# Side-chain changes in a minibinder against bis(5'-nucleosyl)-tetraphosphatase

The target was the symmetrical bis(5'-nucleosyl)-tetraphosphatase from Cetobacterium.

Target sequence: MDIDYLKNELKKVLSIKRYEHSIRVLETATNLASIYKANNSKVEIAAILHDYAKEMNNTEIRNICNIFFKEETKDYMNVDEILHSFAGVYFAKEKFKISDFEILNAIKYHTTGRKEMTLIEKIVYISDAIEPKRDYPHVEEIRKLALVNLDDAILFEANRKIEYLVKNGSIIHLNSVDMRNHLLMAKAK

Starting binder sequence: MTYSELKKSGLSKKEIVKIIKKEAEEIVAELKAKGKKAPPSFQQAFLFMMARWAGISQEEAKKYLQ

This is the structural model for those sequences.
């Protein structure tokens, strides 16, 4: 898969601001892939495509999720931040003919995480949270942790995001809770 | 140091780069001392920190590796 082709296709569907975010995620993920010796080409494809559906019409996203991801999305149908990740898998499969589940799962779970994430899933998840333009409180601590211990970075980010969602009375996807608990149990060993 | 803290500091780009070089060296040395298998190289850590903390492009950051 030619990354320049994917970049050009992404420009057709995203605003300049969201496209530039995706490029920063790609660069962050590529650096982490080099550090952690992950498959670079799989990380690149997942990172560049992770937000492909982000700015798509919400009705269209919901229809895709209802048809192709019903059981996974039925309790979250008005949480567009979550749904675009699933709709993105649909386009990765159907438009870009991607059949590699490591790539597809990294796209699917980039917003929520999940328990027992692969290395590629972890890299895309954390890269979305820490790309250079992110400036929320404590993001620099997460960036340092990403160099030191990827799981500690993800756990820190999971804690931060859950605290934020609770404070704002927002829905928390159970995958994020499962991810956090899995990482805590693994750390206790 | 955060990007916001560096931006507020009044430090020149040259001074910021020097701080980040020192931090990258310290992190790599700490990971090696702790026995981490396959720690990042100084170049990997520096480029990651420069792109993520200073808001400088990878191409610009590479100029400071000489």
């Amino acid at each position: 898969m030619d990354i320049d082709y994917l970049k050009n296709e992404l420009k057709k569907v995203l605003s300049i601001k969201r496209y530039e975010h995706s490029i920063r995620v790609l660069e962050t993920a590529t650096n982490l892939a080099s550090i952690y010796k992950a498959n670079n080409s799989k990380v690149e494809i997942a990172a560049i495509l992770h937000d492909y559906a982000k700015e798509m019409n919400n009705t269209e996203i919901r229809n895709i999720c209802n048809i192709f991801f019903k059981e996974e999305t039925k309790d979250y149908m008005n949480v567009d931040e979550i749904l675009h990740s699933f709709a993105g898998v649909y386009f990765a499969k159907e438009k870009f003919k991607i059949s590699d589940f490591e790539i597809l799962n990294a796209i699917k779970y980039h917003t929520t995480g999940r328990k027992e994430m692969t290395l590629i899933e972890k890299i895309v998840y954390i890269s979305d949270a820490i790309e250079p333009k992110r400036d929320y409180p404590h993001v620099e601590e997460i960036r340092k942790l990403a160099l030191v211990n990827l799981d500690d970075a993800i756990l820190f980010e999971a804690n931060r995001k859950i605290e934020y969602l609770v404070k704002n009375g927002s829905i928390i996807h159970l995958n994020s809770v499962d991810m956090r608990n899995h990482l805590l149990m693994a750390k206790a060993k | 140091m955060t990007y916001s803290e560096l931006k507020k500091s009044g430090l020149s780009k040259k001074e910021i780069v020097k701080i980040i070089k020192k931090e990258a060296e310290e992190i790599v040395a700490e990971l090696k001392a702790k026995g981490k298998k396959a720690p990042p190289s100084f170049q990997q850590a520096f480029l990651f920190m420069m792109a993520r903390w200073a808001g400088i492009s990878q191409e610009e950051a590479k100029k400071y590796l000489q």

All structures and binding outcomes here were computed, and none was measured.

## Round 1: Arg52 to His

Arg52, in the binder's third helix, hydrogen-bonded to the target's Thr28 and the backbone of Glu27, and lay against Thr28, Pro132 and Arg143. When the change to His was modeled, the complex was greatly stabilized, and the variant became the current lead.

His52 kept the packing and the bond to Thr28. The bond to Glu27 disappeared, as did one between binder Gln58 and target Asn31. A smaller, mostly uncharged side chain probably sat more comfortably beside the target's positive Arg143.

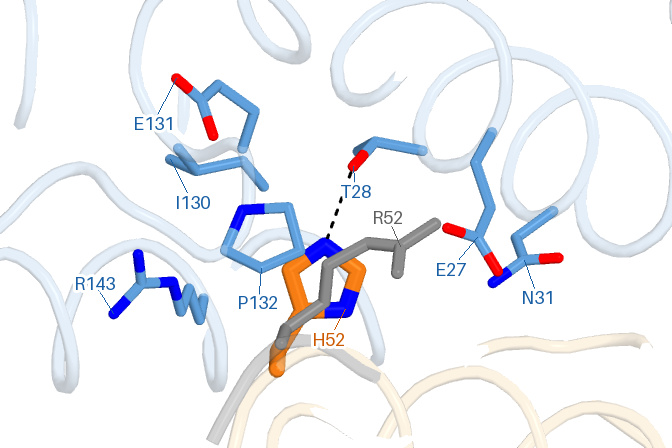
Binder Arg52 to His near target Glu27, Thr28, Pro132 and Arg143, with the old side chain gray, the new one orange and target residues blue. The close-ups each come from a single predicted structure, whose polar contacts are dashed; only those that persist from model to model count as bonds in the text.

## Round 2: Gln44 to Met

Gln44, also in the binder's third helix, hydrogen-bonded to the side chain and backbone of target Ser34 and rested against Ile35. With Met swapped in, the design was predicted to bind far more weakly than the current lead.

No reliable bound arrangement emerged. Met has about the reach of Gln but lacks its amide, suggesting that the bonds to Ser34 helped hold the binder in place.

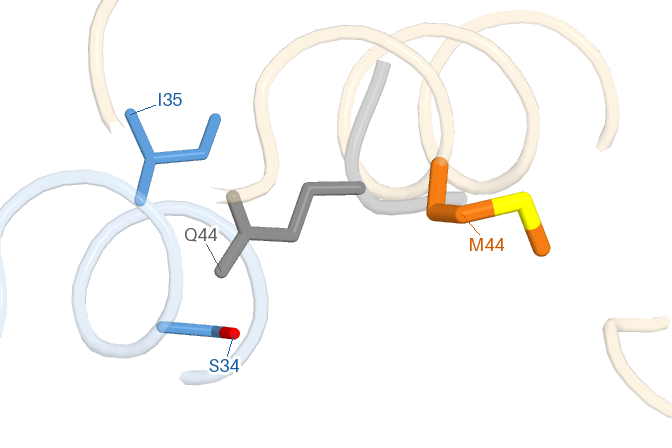
Binder Gln44 to Met beside target Ser34 and Ile35.

## Round 3: Gln44 to Phe and Ser57 to Asp

This round changed Gln44, the partner of target Ser34 and Ile35, together with Ser57, a binder loop residue that only grazed target Glu27. Against the current lead, the pair ranked far lower for predicted binding.

The binder could not be placed with confidence. Phe could not supply the amide's hydrogen bonds, and Asp may have been repelled by Glu27, but the two effects could not be separated.

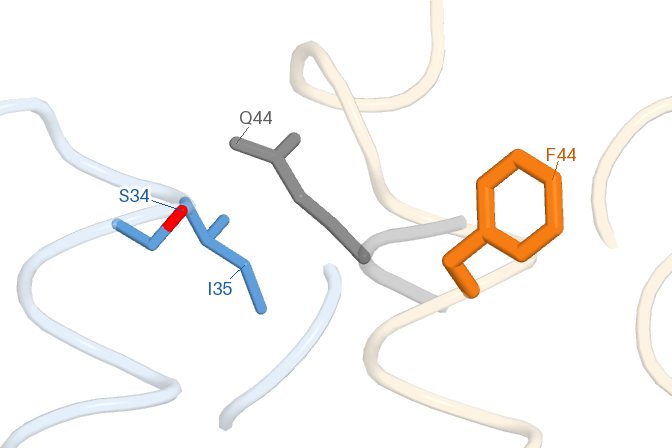
Binder Gln44 to Phe beside target Ser34 and Ile35.

## Round 4: Phe48 to Asp

Phe48, in the binder's third helix, nestled against the target's Leu32, Ile130, Arg143 and Leu147. Modeling Asp there greatly destabilized the complex.

The prediction settled on no dependable position for the binder. The change probably removed a well-fitted ring from a largely hydrophobic pocket and left a charge that would be costly to bury.

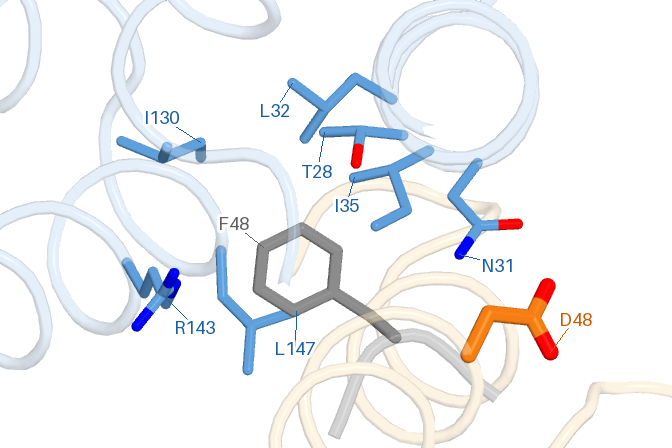
Binder Phe48 to Asp, laid onto the earlier design's pose, among target Leu32, Ile130, Arg143 and Leu147.

## Round 5: Gln44 to Asn and Ser57 to Thr

Binder Gln44 bonded to target Ser34 and touched Ile35, while binder Ser57 made only slight contact with Glu27. With Asn and Thr in their places, the design came out as a much weaker predicted binder.

Its placement was again uncertain. Asn keeps the amide but is one carbon shorter, so it may have failed to reach Ser34. A contribution from Thr57 could not be excluded, although all three replacements of Gln44 fitted a need for both its length and its polarity.

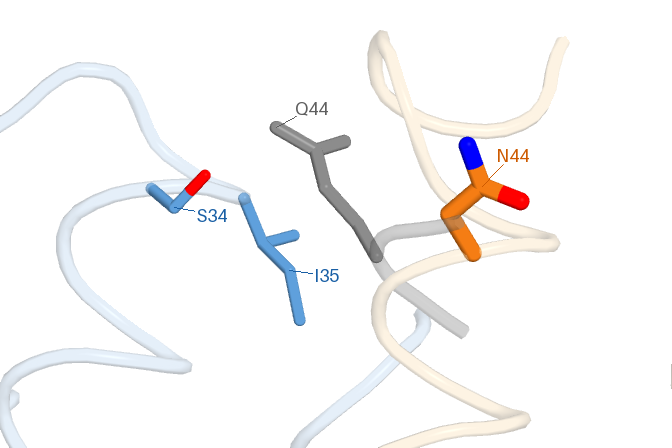
Binder Gln44 to Asn beside target Ser34 and Ile35.

## Round 6: Met49 to Glu and Trp53 to Phe

In the binder's third helix, Met49 leaned on target Leu147, and Trp53 lay against Arg143 and Lys144. Compared with the current lead, the double variant ranked far lower for computed binding.

No trustworthy complex was obtained. Glu brought a charge toward a hydrophobic leucine, while Phe offered a smaller ring with no hydrogen-bond donor. Either could have been responsible.

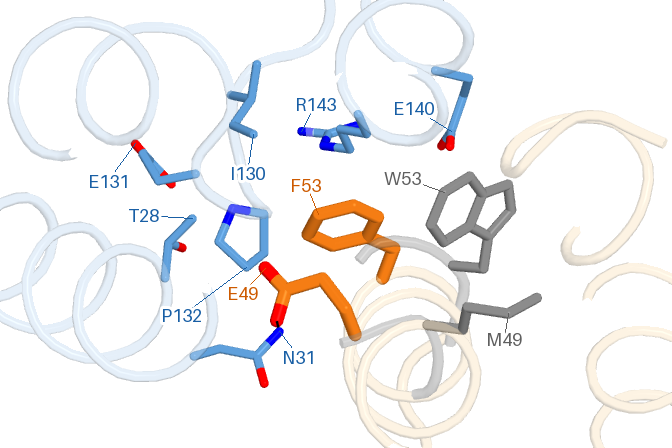
Binder Met49 to Glu and Trp53 to Phe, with target residues including Pro132, Glu140 and Arg143.

## Round 7: His52 to Val

Binder His52 hydrogen-bonded to target Thr28 and packed against Thr28, Pro132 and Arg143. When Val was modeled in its place, the complex was stabilized, and this variant became the current lead.

Val52 gave up the Thr28 bond and the Pro132 contact but still touched Thr28 and Arg143, and its backbone now hydrogen-bonded to Arg143. Binder Tyr3, in the first helix, settled against the target's loop residues Pro132 and Lys133. These gains apparently outweighed the loss of Trp53's packing on Arg143 and the approach of binder Lys7 to the like-charged Lys133. The trend from Arg to His to Val suggested that a compact, uncharged residue let the surfaces fit better.

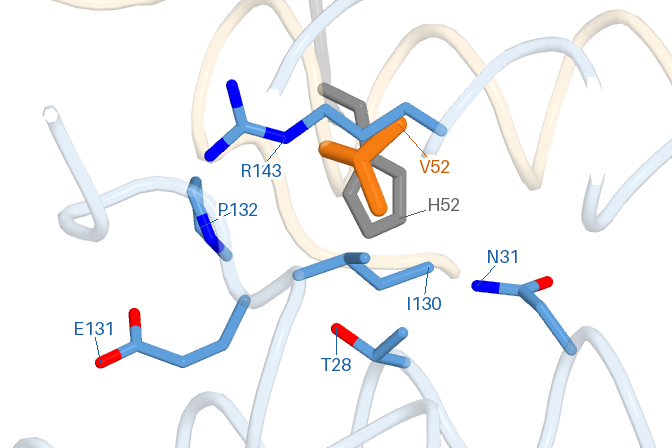
Binder His52 to Val near target Thr28, Pro132 and Arg143.

## Round 8: Met1 to Glu and Leu47 to Phe

Met1, at the binder's N-terminus, brushed target Glu140, and Leu47, in the third helix, brushed Asn31. With Glu and Phe swapped in, the design was predicted to bind about as well as the current lead, which was retained.

Both new residues stayed at the margin of the interface, which probably explained the tolerance. Binder Tyr3 lost its contacts with target Pro132 and Lys133, and binder Gln58 lost its bond to Asn31, which had re-formed in the current lead. Neither loss had an evident cost.

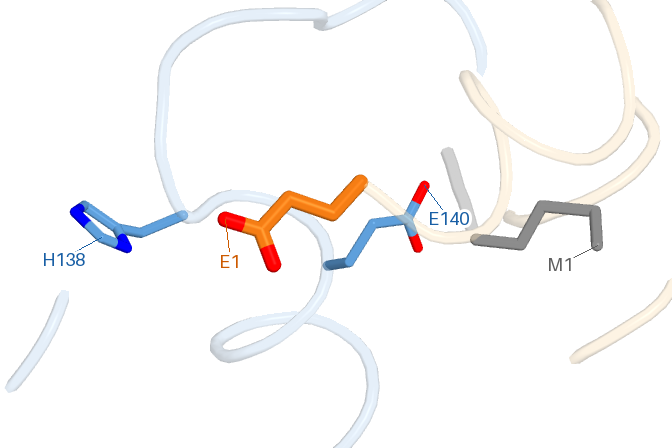
Binder Met1 to Glu near target His138 and Glu140, with the old binder laid onto the new pose.

## Round 9: Lys36 to Ile

Lys36, in the loop after the binder's second helix, hydrogen-bonded to the backbone of target Val148. Set beside the current lead, the Ile variant ranked lower for predicted binding.

Ile36 made no lasting contact with the target, and binder Tyr3 slipped off Lys133. A long side chain ending in an amine can reach an exposed backbone carbonyl, whereas Ile has no donor to offer. That difference was the likely cause.

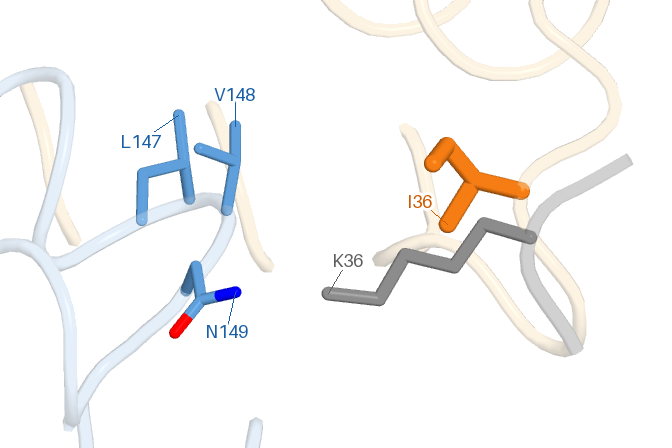
Binder Lys36 to Ile near target Leu147, Val148 and Asn149.

## Round 10: Ala51 to Gln

Ala51, in the binder's third helix, was only in glancing contact with target Asn31 and Pro132. When Gln was modeled there, the stability of the complex was essentially unaffected, and the current lead stayed.

Gln51 hydrogen-bonded to the target's Thr28 and the backbone of Arg24, and packed against Glu27, Thr28 and Pro132. Meanwhile, binder Val52 lost its contact with Thr28. That loss, along with the cost of immobilizing a flexible polar side chain and stripping its water, may have canceled the gains.

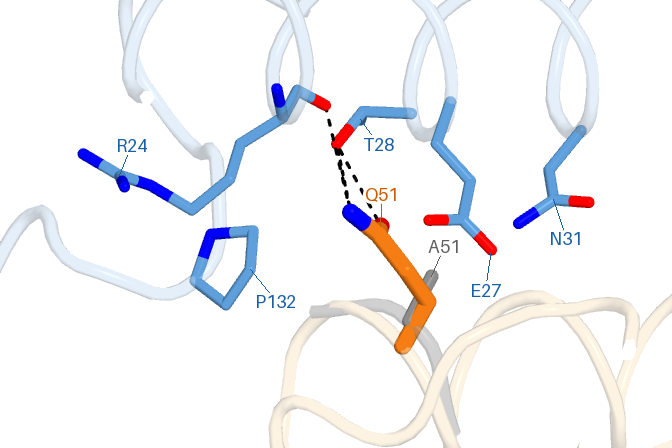
Binder Ala51 to Gln among target Arg24, Glu27, Thr28, Asn31 and Pro132.

## Round 11: Ser57 to Asn and Gln58 to Lys

Binder Ser57 sat at the fringe of target Glu27. Gln58, in the binder's fourth helix, hydrogen-bonded to target Asn31 and, through its own backbone, to Glu27. Swapping in Asn and Lys gave a stronger predicted binder, which became the current lead.

Asn57 packed against Glu27. Lys58 kept the backbone bond, formed a salt bridge with Glu27, hydrogen-bonded to Thr30 and lay along Glu27 and Asn31. Pairing a positive charge with the target's glutamate was a plausible source of the gain, but neither change was tested alone.

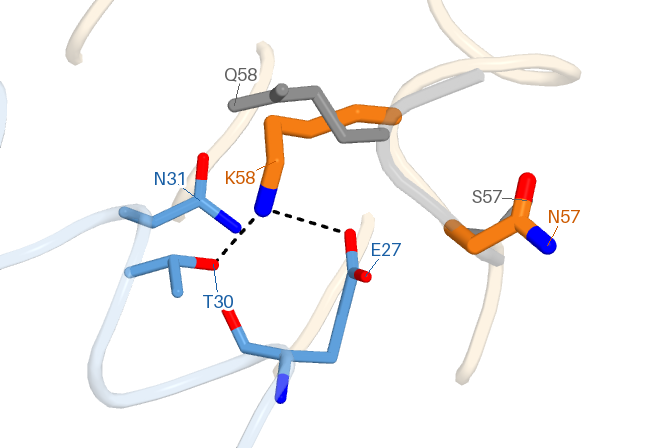
Binder Ser57 to Asn and Gln58 to Lys beside target Glu27, Thr30 and Asn31.

## Round 12: Phe48 to Trp

In the current lead, binder Phe48 was surrounded by target Asn31, Leu32, Ile35, Ile130, Arg143 and Leu147. The Trp variant ranked far below that design for predicted binding.

Trp48 kept those neighbors, added Thr28 and Ala146, and hydrogen-bonded to the backbone of Arg143. Binder Trp53 also gained contact with target Lys144. However, the binder's Pro40 left Ile35, its Gln44 lost a bond to Ser34, and its Met49 left Leu147. The larger ring seemed to gain its own contacts by prying the surrounding interface apart.

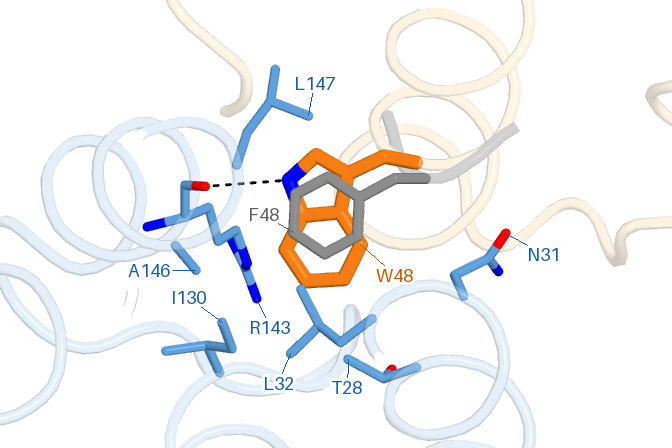
Binder Phe48 to Trp among target residues including Thr28, Leu32, Ile130, Arg143, Ala146 and Leu147.

## Round 13: Trp53 to Asn

Binder Trp53 now donated a hydrogen bond to target Glu140. With Asn modeled at this position, the complex was strongly destabilized.

The binder had no well-defined placement. Asn can also donate a hydrogen bond, but it probably lacked the reach and bulk of the indole ring. The earlier Phe variant was consistent with a need for both size and a donor, although it carried another change.

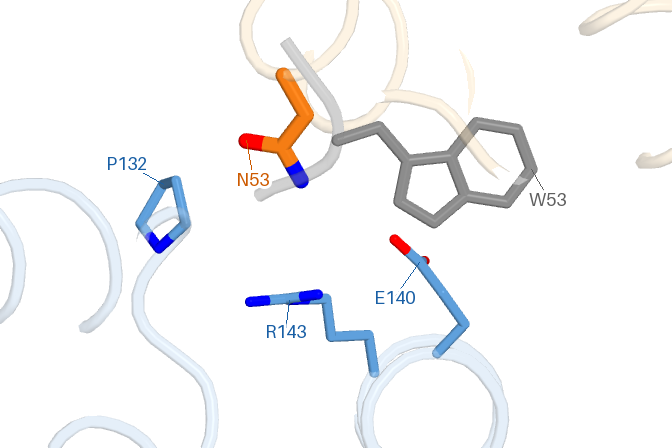
Binder Trp53 to Asn near target Pro132, Glu140 and Arg143.

## Round 14: Leu31 to Tyr

Leu31, in the binder's second helix, rested on target Val148. Putting Tyr in its place produced a weaker predicted binder than the current lead.

Tyr31 still touched Val148, and binder Trp53 picked up target Lys144. However, binder Ile27 lost its contact with Lys144, and binder Lys36 lost its bond to the Val148 backbone. The bulkier ring may have displaced this edge of the binder. As in round 9, losing the Lys36 bond accompanied a poorer prediction.

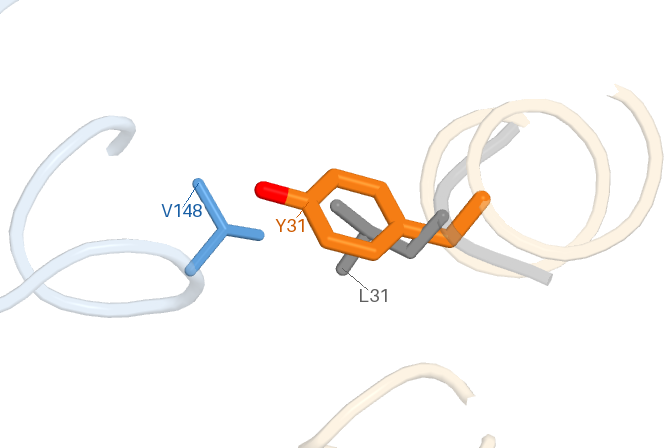
Binder Leu31 to Tyr beside target Val148.

## Round 15: Ala51 to Gly and Trp53 to Asn

Binder Ala51 lightly touched target Glu27, Asn31 and Pro132, while binder Trp53 bonded to Glu140. Judged against the current lead, this pair ranked much lower for computed binding.

The binder adopted a different pose, with Asn53 against target Arg143 and Gly51 making no persistent contact. Gly may have loosened the helix, but Asn53 alone had already fared very poorly, so the loss of Trp could have been sufficient.

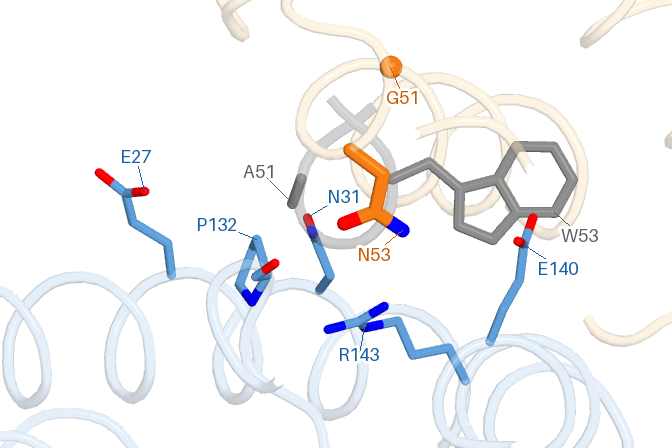
Binder Ala51 to Gly and Trp53 to Asn near target Glu27, Asn31, Pro132, Glu140 and Arg143.

## Round 16: Phe48 to Leu

Binder Phe48 filled the pocket lined by target Asn31, Leu32, Ile35, Ile130, Arg143 and Leu147. When Leu was modeled there, the complex was greatly destabilized.

No convincing bound arrangement remained. Leu is hydrophobic but smaller than Phe and not flat. Taken with the Asp and Trp results, this suggested that the pocket selected for size and shape as well as hydrophobicity.

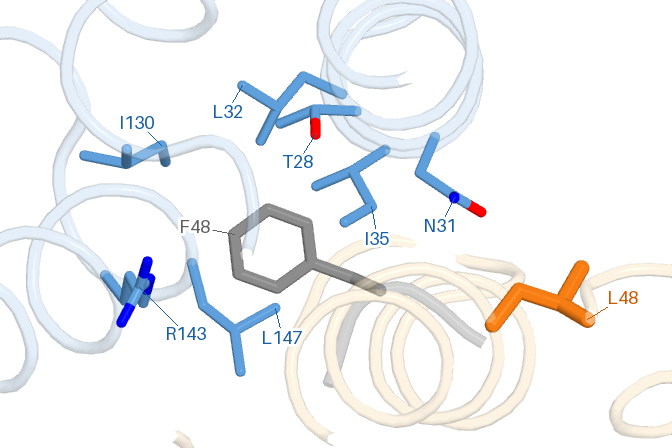
Binder Phe48 to Leu, laid onto the earlier design's pose, among target Asn31, Leu32, Ile35, Ile130, Arg143 and Leu147.

## The final design

The best design overall came from round 11 and carried Arg52 to Val, Ser57 to Asn and Gln58 to Lys. Its interface was modeled with confidence, and its predicted binding was far better than that of the starting design.

Final binder sequence: MTYSELKKSGLSKKEIVKIIKKEAEEIVAELKAKGKKAPPSFQQAFLFMMAVWAGINKEEAKKYLQ

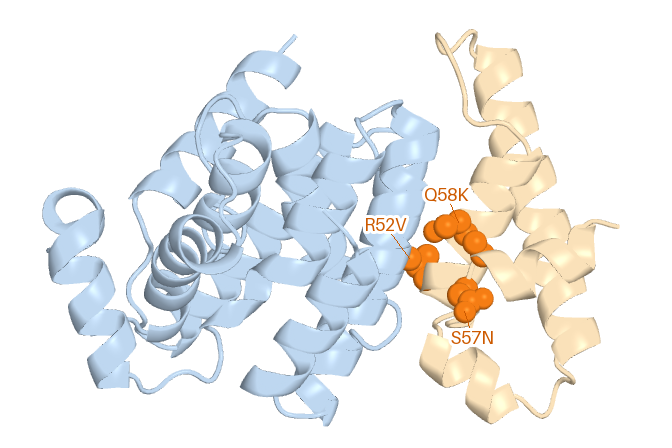
The whole final complex, with the target pale blue, the binder pale orange and the side chains that differ from the start as orange spheres.

## What the predictions favored for this target

The binder's third helix carried the core of the interface. The predictions favored Phe48 in the pocket around target Leu32, Ile130 and Leu147, Gln44 with an amide long enough to reach Ser34, and Trp53 with a large ring that could bond to Glu140. At position 52, beside target Thr28 and Arg143, they preferred compact, uncharged Val to His or Arg.

Around that core, they favored Leu31 and the Lys36 donor at target Val148, and Asn57 together with a positive Lys58 at target Glu27. Binder Met49 lay on target Leu147, though its importance was never isolated. Binder positions 1 and 47 tolerated the pair of changes tried, and position 51 accepted Gln without benefit.

The changes to avoid, by these predictions, were charging, shrinking or enlarging Phe48, removing or shortening the Gln44 amide, shrinking Trp53, replacing Lys36 with a nonpolar residue, and putting a bulky ring at binder position 31. Extra contacts at a single position were no guarantee of a gain, particularly when neighboring residues lost theirs.